Swapping residues in a nanobody against an ASCH domain protein

The target is an ASCH domain-containing protein from Enterobacteriaceae.

Target sequence: MSDLKSYWQDKYPSAFCWSFGDSPELADELAALVVAGKKRGTCGSLASYQQELLPVTPGAYHIVLDGKGKAVCVIRTLALRLIRFNEMNAELAALEGEGDLSLAYWQSAHQAFFEREGTWAPDMELVYEEFAVIEVA

Starting nanobody, numbered sequentially along its chain: QLQLVESGGGLVQAGGSMRLSCAASGSISNRVMGWHRQAPGKQRELVAAIMNGRINYDDSVKGRFTISRDNTKNTVYLQMNSLKVEDTAVYYCARQPYRRSPRLYWGQGTQVTVSS

Predicted starting complex, target first:
Amino acid sequence: MSDLKSYWQDKYPSAFCWSFGDSPELADELAALVVAGKKRGTCGSLASYQQELLPVTPGAYHIVLDGKGKAVCVIRTLALRLIRFNEMNAELAALEGEGDLSLAYWQSAHQAFFEREGTWAPDMELVYEEFAVIEVA
Amino acid sequence: QLQLVESGGGLVQAGGSMRLSCAASGSISNRVMGWHRQAPGKQRELVAAIMNGRINYDDSVKGRFTISRDNTKNTVYLQMNSLKVEDTAVYYCARQPYRRSPRLYWGQGTQVTVSS
Repeated sequence: MSDLKSYWQDKYPSAFCWSFGDSPELADELAALVVAGKKRGTCGSLASYQQELLPVTPGAYHIVLDGKGKAVCVIRTLALRLIRFNEMNAELAALEGEGDLSLAYWQSAHQAFFEREGTWAPDMELVYEEFAVIEVA
Repeated sequence: QLQLVESGGGLVQAGGSMRLSCAASGSISNRVMGWHRQAPGKQRELVAAIMNGRINYDDSVKGRFTISRDNTKNTVYLQMNSLKVEDTAVYYCARQPYRRSPRLYWGQGTQVTVSS
């Protein structure tokens, strides 16, 4: 019998299958926020988006994995937008669901993320993604 | 951890063909998988990527190389035709586990040498 990952792969044959973040620990945290209904947005640097092997477009399905590779939910990309880091607003920051949902928390956490990636600049361009949760484990 | 093991490399004459294989230790369904290569003294560069039926090729290999996968064997293939001396490189299988990070996970590589 199929596990949940196999079931979702069959149900959503075009879905991407990957994790949020850049480490197993961050993948666990971000996946939990999605499952809890707190996280409905995500972003990355424009530089990283342009280097992606297969770009994400609106309407794409994603099978989200936790830090252990376990499938925990299915999401669907609703929108992509280009914004600069220093143009982020409180509404979009809150949709990422992190910490106290504040812009200040978002700025601190994402500066650290982009410093690890090597892309940090205060005016860097981001691709911001809004998504819907379709199924939860 | 999903492990990647490449095979199929070796010596081939220019104009020849070669098929590389990348065996994964677990499911590759719906995962973005790719082949990269690194020529001596050069940086590692993308060759081809696949996620199920979606495929991307570097312009330098379009029409000559074909990426494919067998999900039942958890294997990704790179069929290389009309090989040129400039295709000489170590070829690496890669996967992209994180959507907001360019970090890729690599196999150990397989040498392809194209002689004139």

Every structure here is predicted, and every verdict on binding is computed from those structures rather than measured.

1. Would the nanobody bind the target less well with Arg99 to Thr, in its CDR3 loop? Yes, it is predicted to bind far less well. In the starting design, our parent sequence, Arg99 lies against the target's Trp18, Phe20 and His62, pairs its backbone with Ser19 and forms a salt bridge with Glu129. The mutant has no reliable modelled pose, but short, uncharged threonine probably cannot reach across that aromatic surface or answer the acid beside it.

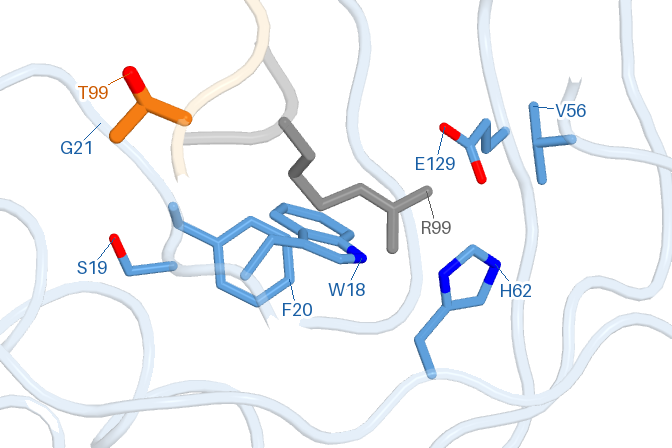
Arg99 to Thr near the target's Trp18, Phe20, His62 and Glu129, with the old side chain gray, the new one orange and target residues blue. Only one of the repeated predictions is pictured each time, with dashes for its possible hydrogen bonds; the description keeps to bonds found in a majority of the models.

2. Can anyone tell me whether Asn30 to Tyr, in CDR1, loses or gains affinity? It loses predicted affinity. Asn30 touches the target's Gln9 and Ala15, hydrogen-bonds to the backbone of Tyr12 and Ala15, and pairs its own backbone with Cys17. A small polar group suits a place so near the target's main chain, and a bulky ring may not fit, though the mutant cannot be placed with any certainty.

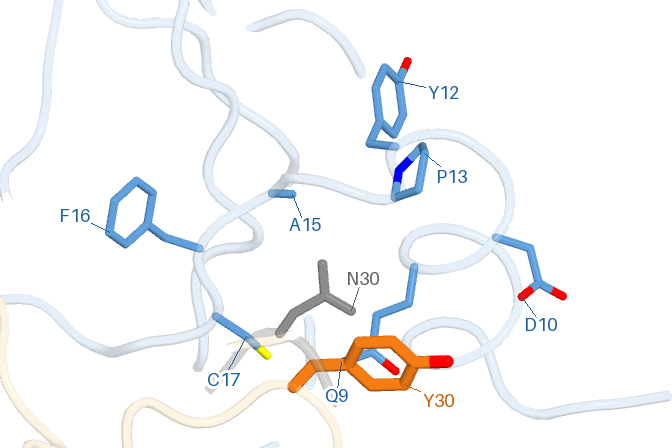
Asn30 to Tyr beside the target's Gln9, Tyr12, Ala15 and Cys17.

3. If we made Asn30 to Arg instead, would binding suffer? Yes, it is expected to suffer. The pose is again uncertain, so we can only infer a cause. Arginine is much longer than asparagine, and it adds positive charge to a loop whose Arg31 already sits close to the target's Lys5.

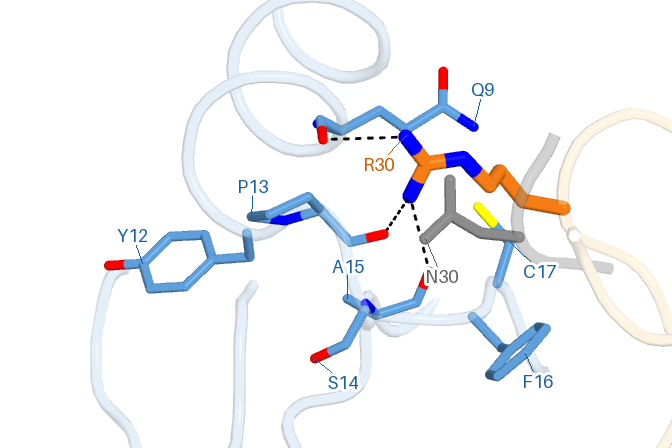
Asn30 to Arg with the target's Gln9 and its stretch from Tyr12 to Cys17.

4. Would the CDR3 mutant Pro102 to Leu bind less well than the parent sequence? No, it is predicted to bind better. Proline touches only the target's Glu117. Leucine keeps that contact, reaches Ser48 and Gln51, and adds a backbone hydrogen bond to Glu117. It offers a longer nonpolar side chain and the backbone NH that proline lacks, and either could help. Leu102 joins the parent sequence.

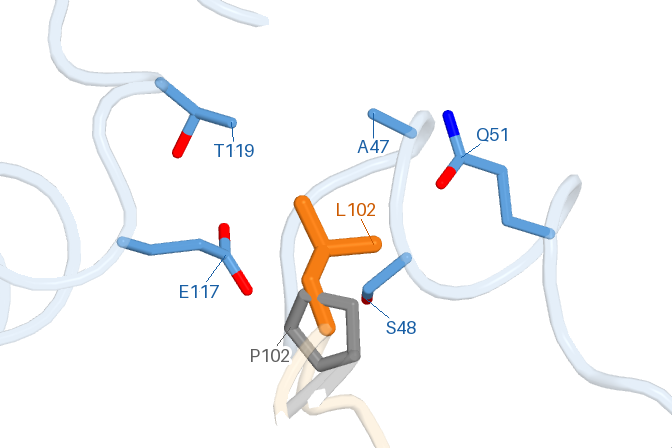
Pro102 to Leu among the target's Ser48, Gln51 and Glu117.

5. Does Arg54 to Tyr, in CDR2, lose or gain affinity relative to this new parent? It loses computed affinity. Arg54 rests on the target's Leu54, whereas tyrosine lies against the target's Ser14. Elsewhere, the nanobody's Gln96 leaves target Trp18 and its Arg99 picks up target Val56. Perhaps a rigid ring cannot follow the leucine surface as a flexible aliphatic chain can.

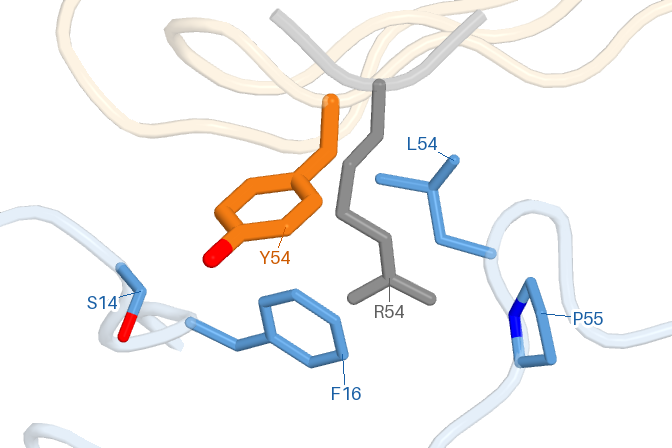
Arg54 to Tyr near the target's Ser14, Phe16, Leu54 and Pro55.

6. Suppose we make Asn30 to Asp and Arg31 to Tyr in CDR1, along with Pro97 to Glu in CDR3: would binding suffer? Yes, modelled binding suffers. Asp30 forms a salt bridge with the target's Lys5 and a hydrogen bond with its Gln9, while Tyr31 removes a like charge near that lysine but finds no steady partner. Glu97 only grazes the target's Trp18 and Ser19, without the backbone bond that proline made to the serine. The nanobody's Arg99 trades target His62 for Glu52 and Val56, and its Gln96 and Arg100 lose touch with target Trp18 and Gly44, respectively. The disturbance in CDR3 may outweigh the better charge match in CDR1, but we cannot separate the three swaps.

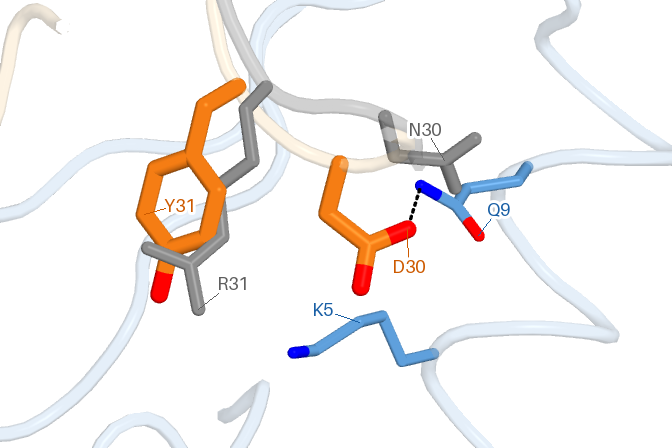
Asn30 to Asp and Arg31 to Tyr near the target's Lys5 and Gln9, with the old binder laid onto the new pose.

7. Would a mutant combining Ser29 to Met in CDR1 with Pro97 to Phe and Arg100 to Asp in CDR3 bind less well? Yes, far less well, according to the prediction. In the parent sequence, Ser29 and Pro97 use their backbones to bond to the target's Gln9 and Ser19. Arg100 lies on the target's Gly44 and Tyr49 and forms salt bridges with Glu52 and Glu129. Those acids would plausibly repel an aspartate, but with three swaps and no dependable pose, we cannot assign the blame.

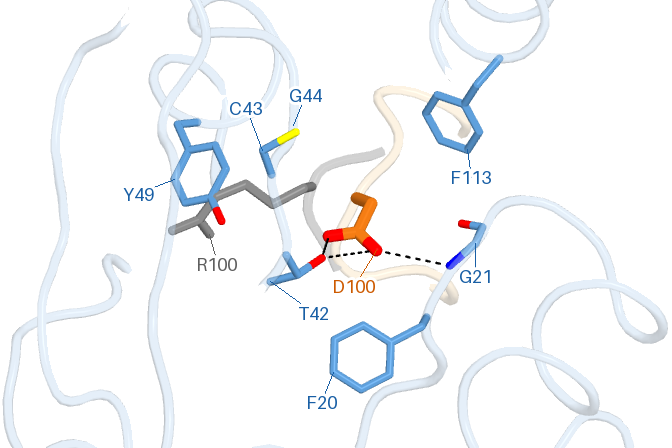
Arg100 to Asp with the target's Phe20, Cys43, Gly44 and Tyr49.

8. Who can tell me whether affinity falls or rises with Tyr98 to Asn, Arg99 to Leu and Arg100 to Asn, all in CDR3? Predicted affinity falls steeply. Tyr98 covers the target's Ser19, Gly21, Asp22 and Ser23, and both arginines pair with the target's Glu129. No convincing complex emerges for the mutant. It shortens three neighboring side chains and removes two positive charges facing an acidic patch, which together probably cost the loop much of its grip.

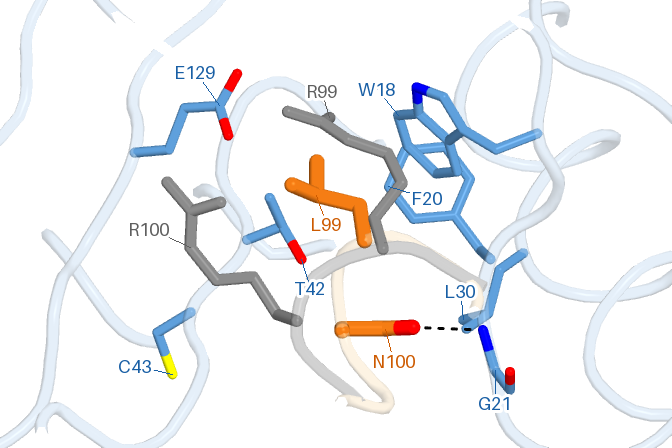
Arg99 to Leu and Arg100 to Asn near the target's Trp18, Phe20, Cys43 and Glu129.

9. If Met51 to Leu were made in CDR2, would binding suffer? Yes, computed binding is weaker. Both side chains are hydrophobic, and both touch the target's Phe16 and Leu54, so the contacts do not explain the loss. Met51 stays.

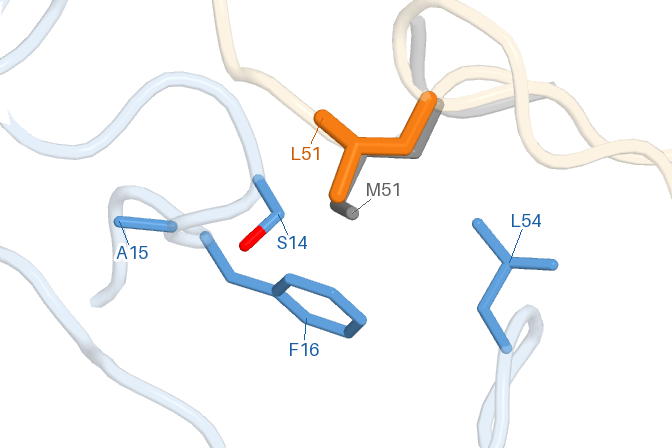
Met51 to Leu beside the target's Phe16 and Leu54.

10. Would Arg100 to Gly, on its own, leave the nanobody binding less well? Yes, the predicted loss is large. Glycine has no side chain to replace arginine's packing against the target's Gly44 and Tyr49 or its salt bridges to Glu52 and Glu129. The mutant's placement is unresolved, but emptying this site and loosening the CDR3 backbone are both likely costs.

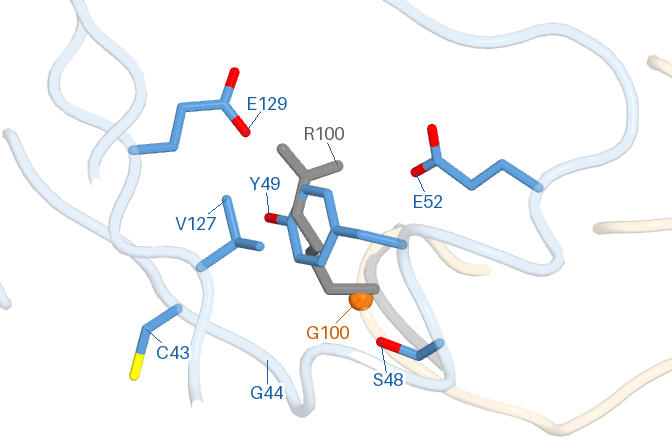
Arg100 to Gly among the target's Gly44, Tyr49, Glu52 and Glu129.

11. Now take Asn30 to Asp and Val32 to Pro in CDR1, with Tyr98 to Lys in CDR3: is affinity lost or gained? The prediction is a gain. Asp30 forms a salt bridge with the target's Lys5 and rests on Cys17, and the nanobody's Arg31 no longer crowds that lysine. Where valine touched the target's Phe16, Leu53 and Leu54, Pro32 keeps only Leu53. Lys98 gives up tyrosine's contacts along target Gly21 to Ser23, reaches target Leu65, and takes over from the nanobody's Pro97 in pairing with the backbone of target Ser19. Better charge matching is a tempting explanation, but the whole pose shifts, and Asp30 also appeared in the weaker sixth mutant. The credit belongs to the set, and all three swaps enter the parent sequence.

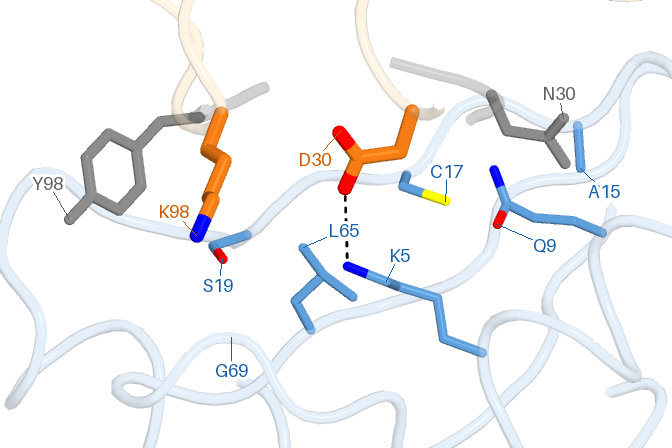
Tyr98 to Lys and Asn30 to Asp with the target's Lys5, Cys17, Ser19 and Leu65.

12. If we now made Arg100 to Phe, would binding suffer? No, it is actually predicted to improve. In the current parent, Arg100 touches the target's Ser48 and Tyr49, hydrogen-bonds to that tyrosine and forms salt bridges with Glu52 and Glu129. Phenylalanine gives up the bridges, but settles against the target's Cys43, Gly44, Tyr49 and Glu129, while its backbone bonds to Ser48 and Glu52. Next door, the nanobody's Arg99 moves from target Asp22 and Ser23 onto Trp18 and Glu52. The site seems to reward being filled more than it rewards charge, perhaps because a ring is buried without the cost of stripping water from a charged group. We carry Phe100 forward.

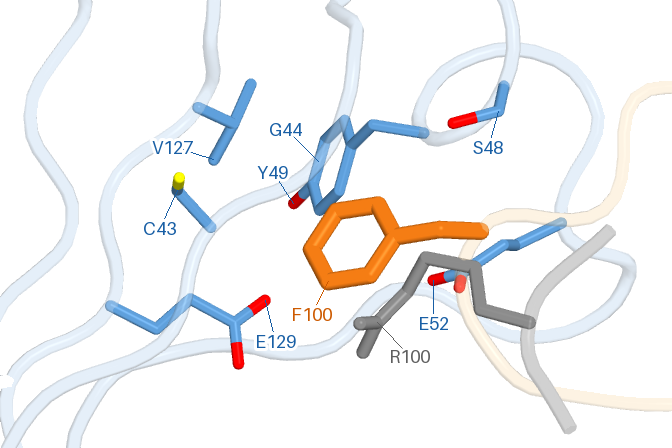
Arg100 to Phe among the target's Cys43, Gly44, Tyr49, Glu52 and Glu129.

13. Would the Leu102 to Ser mutant bind less well than this parent? Yes, it is expected to bind far less well. Leu102 now spans the target's Ala47, Ser48, Glu117 and Thr119, whereas serine makes only a backbone hydrogen bond to Ser48. Over in CDR2, Gly53 also loses its backbone bond to target Pro13. Serine has a backbone NH just as leucine does, so leucine's value probably lies mainly in its nonpolar bulk.

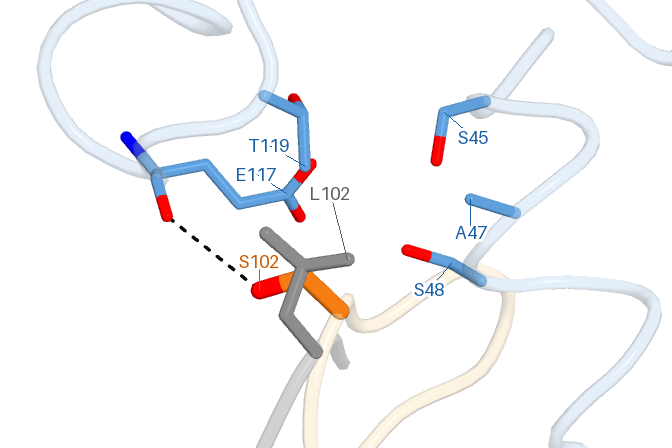
Leu102 to Ser near the target's Ala47, Ser48, Glu117 and Thr119.

14. Could you tell me whether Met51 to Leu loses or gains affinity in the present parent sequence? Neither, as predicted affinity is about the same. Methionine here touches only the target's Phe16, and leucine touches both Phe16 and Leu54. The same swap was unfavorable before the pose shifted, which suggests that its effect depends on its surroundings. With no clear gain, we keep Met51.

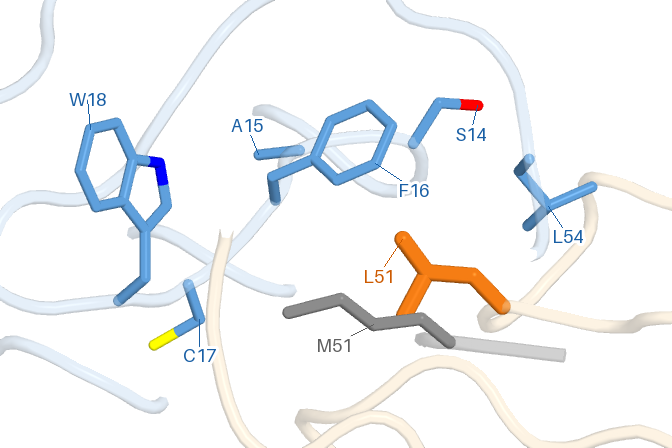
Met51 to Leu with the target's Phe16, Trp18 and Leu54.

15. If Arg99 to Leu were made alone, would binding suffer? Yes, modelled binding suffers badly. Arg99 now lies along the target's Trp18, Glu52 and Val56 and forms salt bridges with both Glu52 and Glu129. Leucine retains only the tryptophan contact, and the nanobody's Phe100 slips away from target Glu129 as well. Taken with the threonine mutant, this suggests that position 99 needs length and positive charge, which hydrophobic packing alone does not replace.

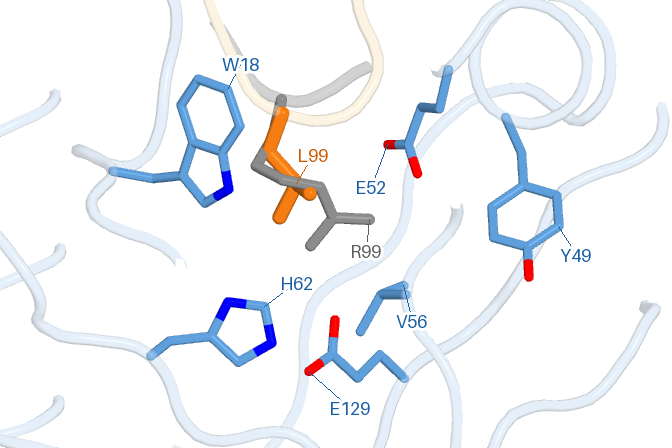
Arg99 to Leu among the target's Trp18, Glu52, Val56 and Glu129.

16. Would Arg54 to Leu, in CDR2, make the nanobody bind less well? No, it is predicted to bind about as well. Arg54 rests on the target's Phe16 and Leu54 and hydrogen-bonds to the backbone of Pro55. Leucine loses that bond, keeps both hydrophobic contacts and adds the target's Ser14. This arginine may therefore serve mostly through its aliphatic stem, which leucine can imitate and the earlier tyrosine apparently could not. The parent sequence keeps Arg54.

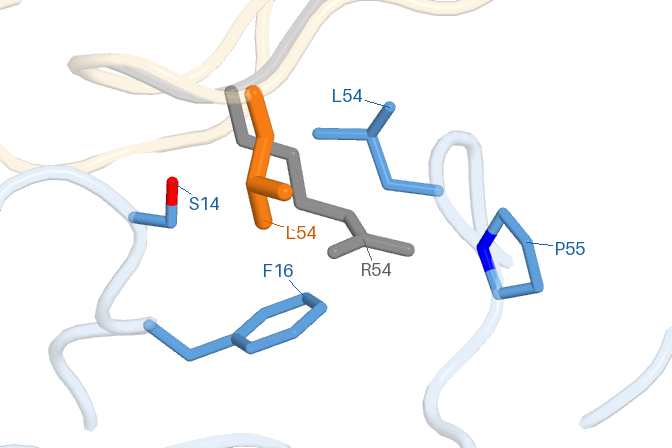
Arg54 to Leu beside the target's Ser14, Phe16, Leu54 and Pro55.

17. What about Gln96 to Ile, in CDR3: does it lose or gain affinity? It loses a great deal of predicted affinity. Gln96 sits against the target's Trp18, Glu52 and Leu53 and hydrogen-bonds to the backbone of that leucine. Isoleucine's side chain cannot make such a bond, and its branch near the main chain may fit poorly. Both ideas are tentative, since the mutant yields no trustworthy pose.

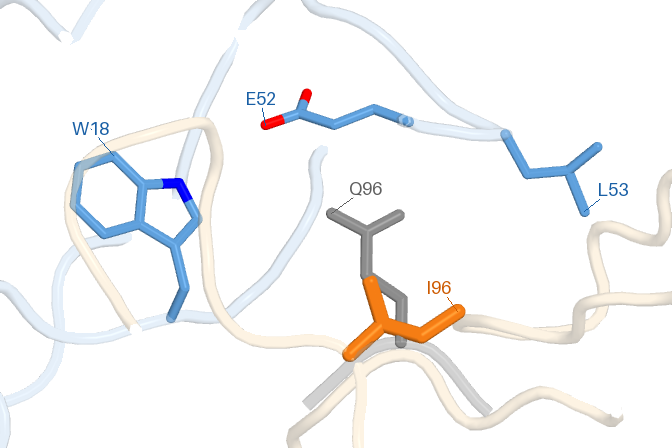
Gln96 to Ile near the target's Trp18, Glu52 and Leu53.

18. If we made Asn56 to Phe, in CDR2, would binding suffer? No, it is expected to hold steady. Asn56 only brushes the target's Leu54 and Pro55, and phenylalanine scarcely reaches that leucine. The position appears to lie at the rim of the interface, where a larger side chain finds little to cover. We leave Asn56 in place.

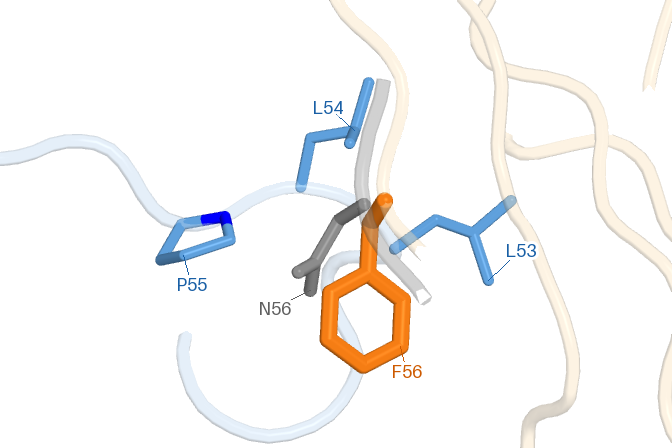
Asn56 to Phe beside the target's Leu53, Leu54 and Pro55.

The best design overall is the twelfth mutant, which carries Asn30 to Asp, Val32 to Pro, Tyr98 to Lys, Arg100 to Phe and Pro102 to Leu. It is predicted to bind far better than the starting nanobody, and its interface is modelled with confidence.

Final sequence: QLQLVESGGGLVQAGGSMRLSCAASGSISDRPMGWHRQAPGKQRELVAAIMNGRINYDDSVKGRFTISRDNTKNTVYLQMNSLKVEDTAVYYCARQPKRFSLRLYWGQGTQVTVSS

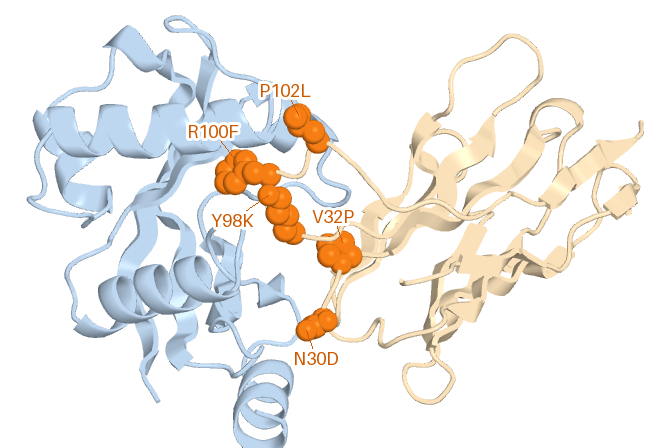
The whole final complex, with the target pale blue, the nanobody pale orange and the side chains that differ from the start as orange spheres.

So what does this target want from a binder? The predictions favor an interface carried by CDR3. They favor glutamine at 96 to bond with the backbone of target Leu53, and a long, positive arginine at 99 to cross target Trp18 and pair with Glu52 and Glu129. At 100 they prefer a large aromatic side chain against target Cys43, Gly44 and Tyr49, and at 102 a hydrophobic one such as leucine between target Ser48 and Glu117.

Beyond these, they favor the nanobody's Asp30 opposite target Lys5, though only as tested together with its Pro32 and Lys98. In CDR2, side chains with aliphatic length at 51 and 54 suit the target's Phe16 and Leu54, while position 56 seems to matter little. The predictions argue against bulky residues at 30, tyrosine at 54, isoleucine at 96, shorter uncharged residues at 99, and small side chains at 100 or 102.